Biochemist: The target is a bacterial glutaredoxin-like protein of the YruB family.

Target sequence: MMQVKVFSTKTCPWCVKAKDYLKSLNVSYEDVDVSANREAAMEMVRATKQMGVPVIQIGEKYIVGFDQGAIEKSLREAGII

Starting minibinder: DPEELLERFLERFREASPEKRRAVLERVARREGLGFGFYEDYDEDELLEMVREAFSSYDEAFLRFAYRAVQRQ

The predicted pose of the binder on its target:
Amino acid sequence: MMQVKVFSTKTCPWCVKAKDYLKSLNVSYEDVDVSANREAAMEMVRATKQMGVPVIQIGEKYIVGFDQGAIEKSLREAGII
Amino acid sequence: DPEELLERFLERFREASPEKRRAVLERVARREGLGFGFYEDYDEDELLEMVREAFSSYDEAFLRFAYRAVQRQ
């Protein structure tokens, strides 16, 4: 069951860092390219009220930007790590 | 008045060239410390809907920043 989704673009350096961090924790995630998926982009904007990337969705929470502390905390709360 | 600023921004944003629209949105994302999604292939109505939704939660100071960015030549 997918519990982690990363809204990103291919050329975004902070998106790369966020994905690398999740990989370093052995966390599976769905990579969603918002430049190629209009429905996902609107979902992100409606949920976060902004258009920037990355956005890391963990369960029902959305974390805007590569906030490593917030991501780690949310992963622990969700039991993923 | 944040609501008035948003409407004035959207009027100028709608009048702006695609290149100007991209530059403004990149500048807004950068100010928040974020990367910019590429929205150039979106139809104009989709883009305006996204921008209205995204900017509706911004405070007056941020909306003034966005408005200045879209007014620049």

Structural biologist: Every structure and every effect on binding here is a prediction model's judgment, computed rather than measured.

Biochemist: The first round makes the binder substitution Y42W. What happens?

Structural biologist: Y42, in a loop, hydrogen-bonds to the backbone of target V34 and rests against target R38 and A41. The variant scores level with the starting design, so tyrosine stays. Tryptophan keeps the packing without the hydrogen bond, suggesting that the ring matters more than the bond.

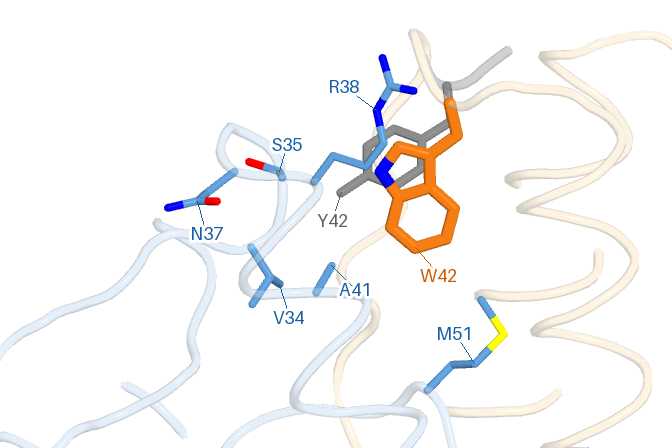
Y42W, with the old side chain in gray, the new one in orange, and target residues including V34, R38 and A41 in blue. Throughout, dashed lines are the polar contacts of just the one model drawn; the description keeps to bonds found in a majority of the models.

Biochemist: What about A29I, in helix 2?

Structural biologist: A29 has no consistent contact with the target. This substitution is a predicted gain and gives the best design so far. Isoleucine just reaches target M51, while binder G33 gains a backbone hydrogen bond with target F66, and binder L34 and F38 meet target V53 and T9, respectively. The larger side chain may help position the neighboring loop.

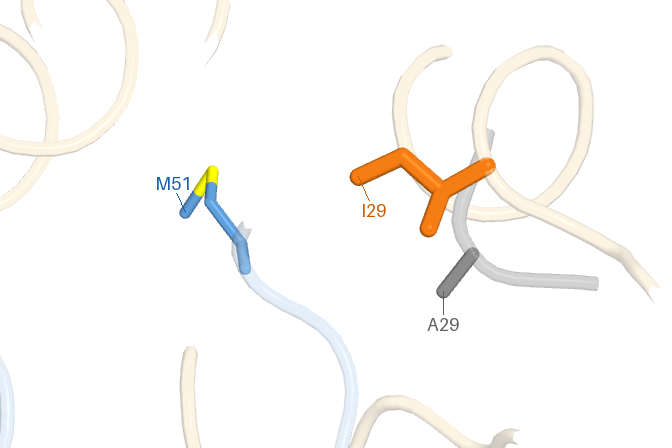
A29I beside target M51.

Biochemist: With I29 in place, what does G35E do?

Structural biologist: G35, in the loop, forms a backbone hydrogen bond with target V53. The variant underperforms in silico and is dropped. Glutamate keeps that bond and lies against target C12, P13, W14 and V53, but the loop contacts that arrived with I29 disappear. Those losses may outweigh the added packing.

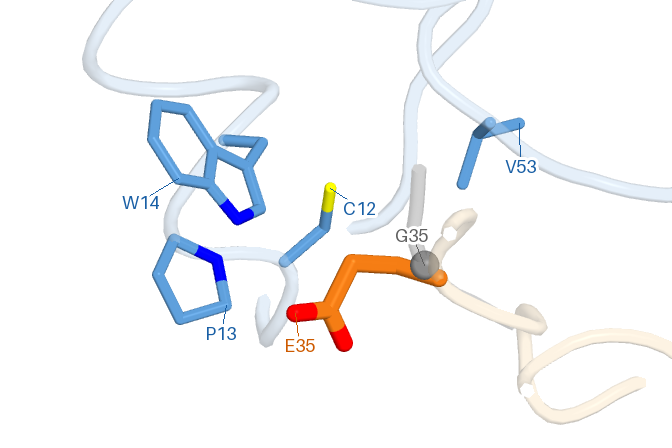
G35E with target C12, P13, W14 and V53.

Biochemist: And A54Q, in helix 3?

Structural biologist: A54 nestles against target Q50 and M51. With glutamine, the design is far less likely to bind, by the model, and cannot be placed reliably on the target. The space probably suits a compact side chain better than a long polar one.

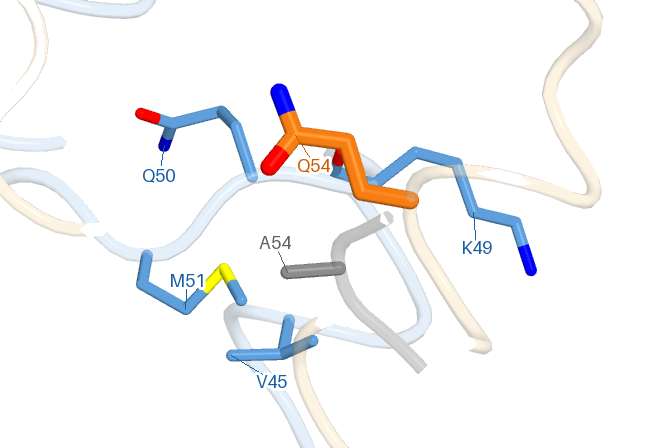
A54Q with target V45, K49, Q50 and M51.

Biochemist: Next door, how does E53A fare?

Structural biologist: E53 lies along target M42, V45 and R46 and forms a salt bridge with target K49. The prediction is essentially unchanged, and glutamate stays. Alanine only grazes those residues, and binder M50 loses touch with target A41, so the salt bridge appears dispensable.

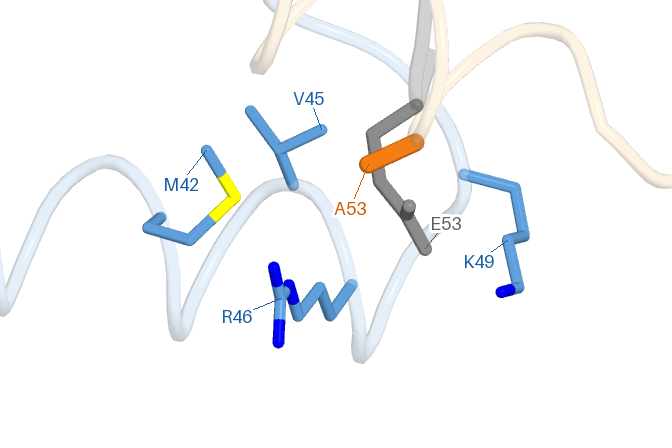
E53A with target M42, V45, R46 and K49.

Biochemist: What comes of F38N, back in the loop?

Structural biologist: F38 contacts target T9, V34, S35, M44, M51 and V53. The result is a large predicted loss, with no dependable bound arrangement. Asparagine may be poorly accommodated on this partly hydrophobic patch, or it may alter the loop's shape.

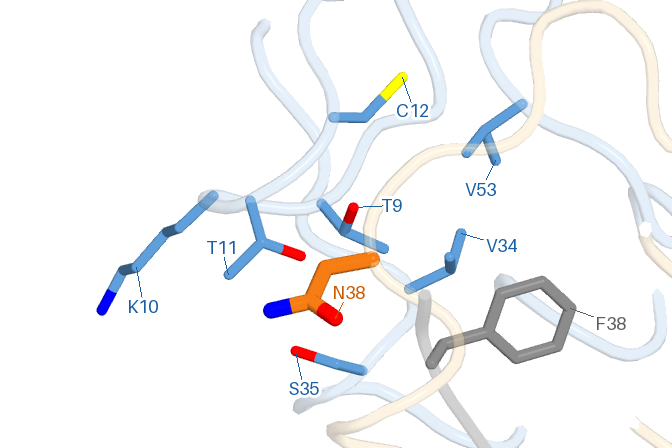
F38N overlaid on the earlier design's pose, with target residues including T9, V34, S35 and V53.

Biochemist: Suppose G33M, G35F and E53D come together?

Structural biologist: The two loop glycines make backbone hydrogen bonds, G33 with target F66 and G35 with target V53, while E53 has its packing and its salt bridge to target K49. This combination scores far below the best design so far, and its position on the target is uncertain. Bulky replacements could distort the loop, though no single substitution can be blamed.

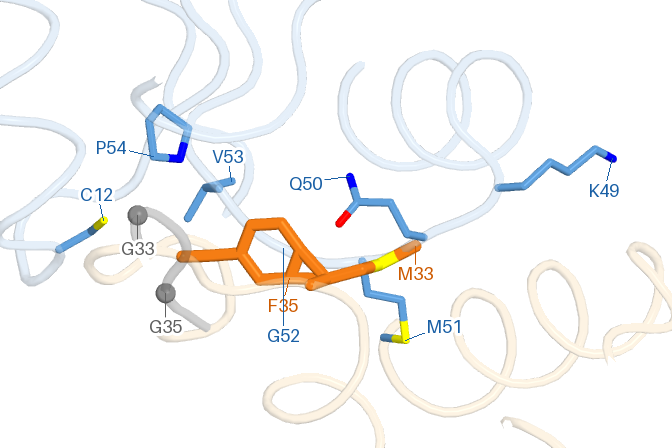
G35F and G33M overlaid on the earlier design's pose, with target residues including C12, M51, G52 and V53.

Biochemist: What about G33S alone?

Structural biologist: G33 meets target F66 through its backbone. Even this small substitution underperforms badly in silico, leaving no convincing complex. Glycine can adopt backbone angles that other residues resist, and the loop may need that freedom here.

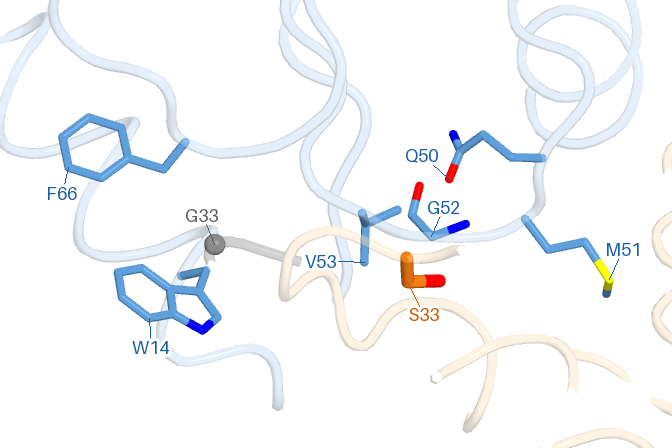
G33S overlaid on the earlier design's pose, with target residues including W14, V53 and F66.

Biochemist: How does Y42R compare?

Structural biologist: Y42 currently leans on target S35, R38 and A41 and bonds to the backbone of target V34. Arginine makes the design less likely to bind, by the model. It keeps the hydrogen bond but loses the packing and brings positive charge close to target R38. Together with the tolerated tryptophan, that suggests a preference for an uncharged aromatic ring.

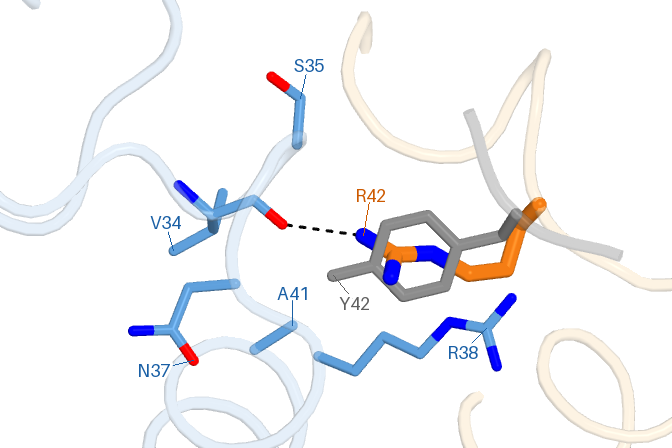
Y42R with target V34, S35, N37, R38 and A41.

Biochemist: The next round combines G33A, F36N and E53L. What is predicted?

Structural biologist: Beforehand, G33 bonds to target F66, loop residue F36 rests on target M51, and E53 pairs with target K49. The predicted loss is large, and no reliable placement emerges. Given the serine result, replacing G33 is a plausible cause, but the other substitutions could contribute.

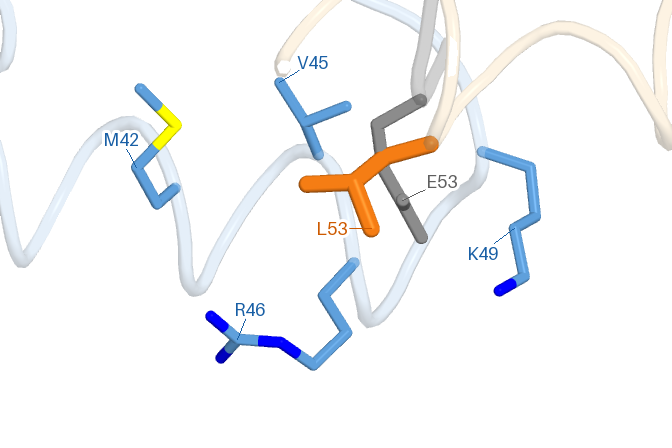
E53L with target M42, V45, R46 and K49.

Biochemist: And G35E, F38G and M50L together?

Structural biologist: G35 bonds to target V53, F38 covers the patch around target V34 and M51, and M50, in helix 3, touches target A41, M42 and M51. The trio outperforms the best design so far in silico and is carried forward.

E35 keeps the backbone bond and adds packing against target C12, P13, W14 and V53. L50 retains methionine's partners and also reaches target V45, while G38 only skims target T9 and S35. Binder L34, Y39 and S57 pick up target Q50, V34 and K49, respectively, although the bond to target F66 goes. Since G35E alone was unfavorable, context seems decisive: glycine may let the loop resettle, or leucine may fit the target's helix better.

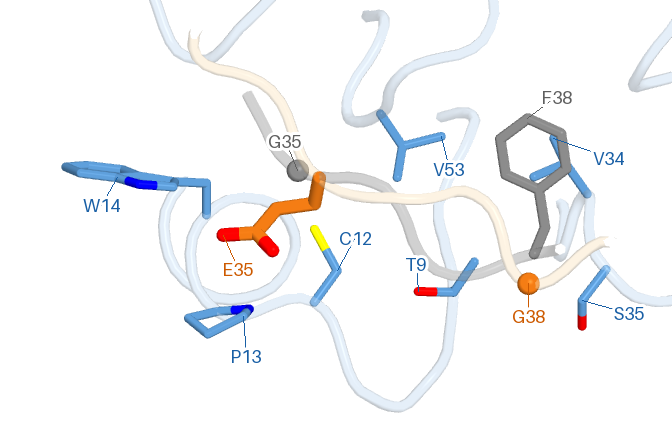
G35E and F38G with target T9, C12, P13, W14, V34, S35 and V53.

Biochemist: From that design, what do E35R, E49R and A54I do?

Structural biologist: E35 has the contacts just described; in helix 3, E49 touches target M42, and A54 meets target Q50 and M51. The variant scores below its parent. R35 stays against target W14 but trades the backbone bond with target V53 for one with F66. R49 only brushes target R38 and M42, and I54 extends to target V45 and K49. A shifted loop, charge repulsion or crowding could each be responsible.

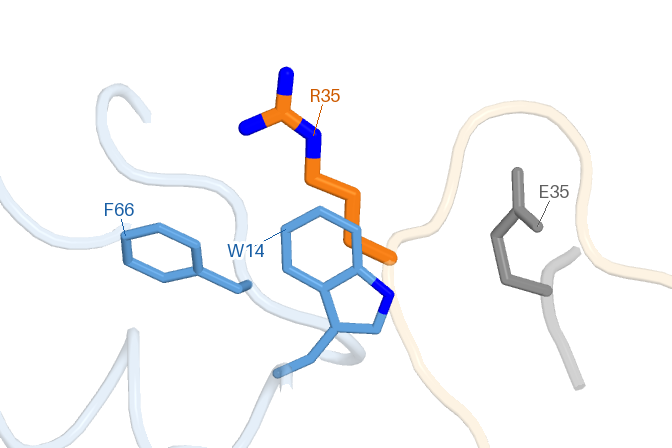
E35R with target W14 and F66, the old binder overlaid on the new pose.

Biochemist: What happens with F36Y?

Structural biologist: By now, F36 makes only glancing contact with target T9 and V53. Tyrosine makes the design more likely to bind, by the model, and is kept. It touches the same residues just as lightly, so the contacts do not explain the gain.

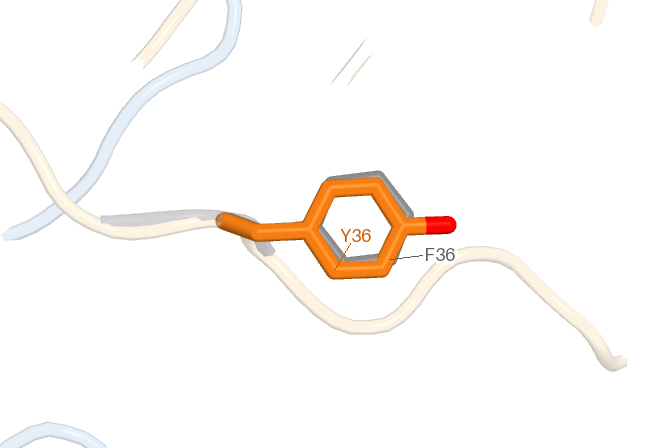
A close view of the binder substitution F36Y.

Biochemist: And Y58W, in the loop after helix 3?

Structural biologist: Y58 sits at the edge of contact with target K49 and Q50. There is no appreciable predicted change, so tyrosine remains. Tryptophan adds a hydrogen bond to the backbone of target K49, apparently worth little here.

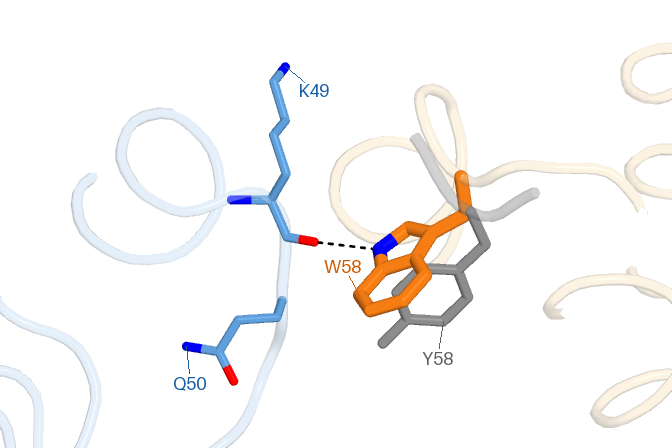
Y58W with target K49 and Q50.

Biochemist: What does E32G do in helix 2?

Structural biologist: E32 lightly touches target Q50. Glycine brings a predicted loss. It grazes target G65, and binder G33 regains its bond with target F66, but binder I29 loses target M51 and G52, and binder E35 loses its packing against target V53. Glycine may loosen the helix and shift the adjoining loop.

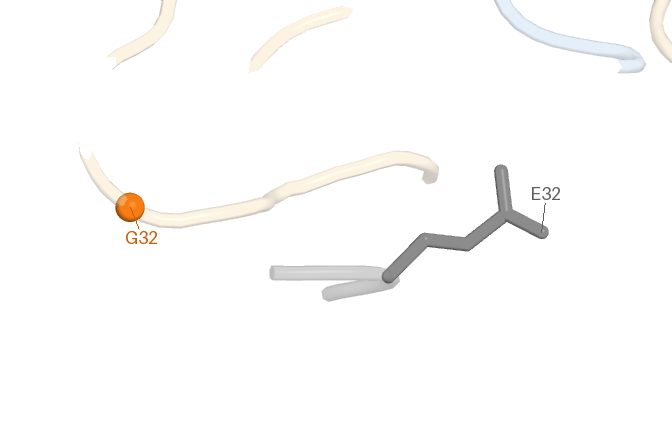
E32G, with the old binder overlaid on the new pose.

Biochemist: How about Y39V?

Structural biologist: Loop residue Y39 lies against target V34 and M51 and hydrogen-bonds to the latter's backbone. The valine variant underperforms in silico. It scarcely reaches either residue, and other contacts lapse, including binder D41's bond to target R38. Valine probably lacks both the reach and the hydroxyl that this site favors.

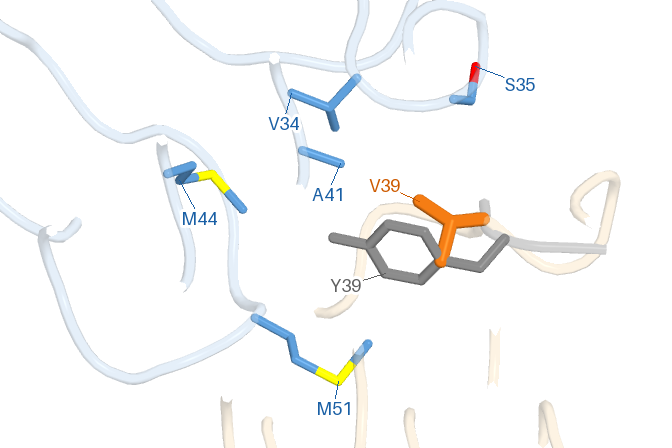
Y39V with target V34, S35, A41, M44 and M51.

Biochemist: What follows from D41Q, L47V and Y58E?

Structural biologist: D41, in the loop, has that backbone hydrogen bond to target R38. L47, in helix 3, brushes target M51, and Y58 skims target K49 and Q50. This set scores far below the best design so far. Q41 loses the bond and only grazes target S35 and A36, while V47 and E58 make no lasting target contact. Binder E35 and Y39 also lose some packing. Several small losses may add up, but their shares cannot be separated.

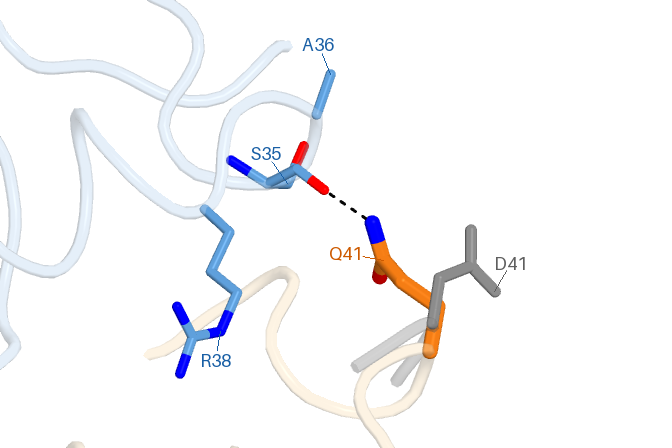
D41Q with target S35, A36 and R38.

Biochemist: What about E32Q?

Structural biologist: E32 still has just its light contact with target Q50. Glutamine scores above glutamate and is carried forward. The contacts are unchanged and offer no explanation, though glutamine removes a charge while suiting a helix better than glycine does.

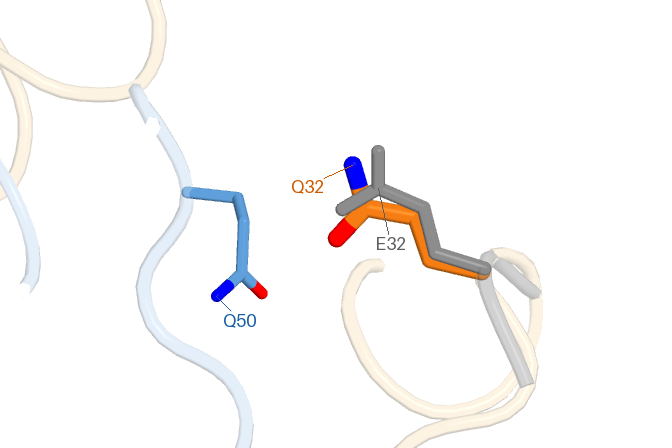
E32Q beside target Q50.

Biochemist: And G37A, in the loop?

Structural biologist: G37 lies just within reach of target T9, V34, S35, M51 and V53. The variant is about as likely to bind, by the model, so glycine stays. Alanine's methyl group settles against target V34 and V53, suggesting there is room for it but little benefit.

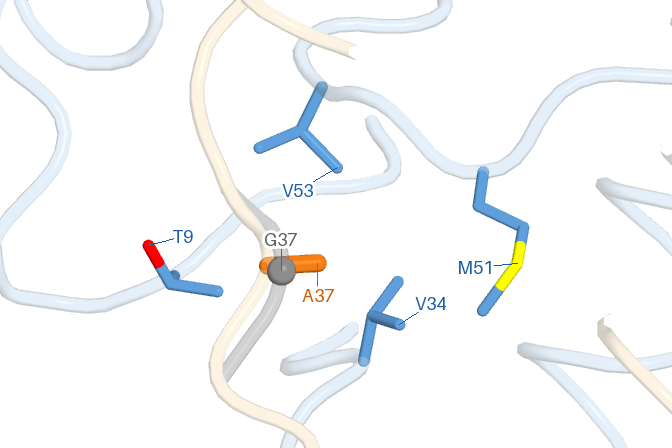
G37A with target T9, V34, M51 and V53.

Biochemist: Which design comes out best overall?

Structural biologist: The one carrying A29I, E32Q, G35E, F36Y, F38G and M50L. It scores far above the starting design, and its interface is predicted with confidence.

Its sequence: DPEELLERFLERFREASPEKRRAVLERVIRRQGLEYGGYEDYDEDELLELVREAFSSYDEAFLRFAYRAVQRQ

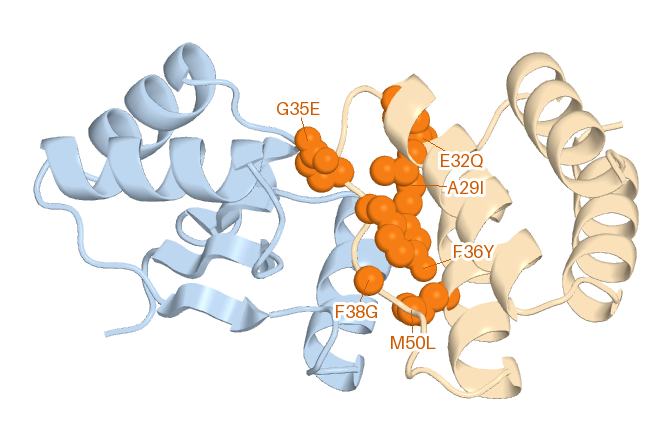
The whole final complex, with the target in pale blue, the binder in pale orange, and side chains that differ from the start as orange spheres.

Biochemist: So what does this target want from a binder?

Structural biologist: The predictions favor hydrophobic side chains around target M51, supplied by binder L25, I29, L50, V51 and A54. Isoleucine is preferred to alanine at 29, whereas 54 seems best kept small.

In the binder's loop, they favor L34 against target G52 and V64, a backbone bond from 35 to target V53, tyrosine at 39 reaching the backbone of target M51, and an aromatic ring at 42 beside target R38. Glutamate at 35 covers target C12 and W14, but is favored only in the company of binder G38 and L50. Binder Q32 and Y36 are preferred for reasons the contacts leave open.

Binder E46, E49 and E53 complement target R38, R46 and K49, though the last pairing appears optional. The predictions argue against replacing binder G33, and against glycine at 32, asparagine at 38, valine at 39, arginine at 42 or glutamine at 54. An added contact is not enough for a predicted gain: what seems to matter is how the whole loop and its flanking helices sit on the target.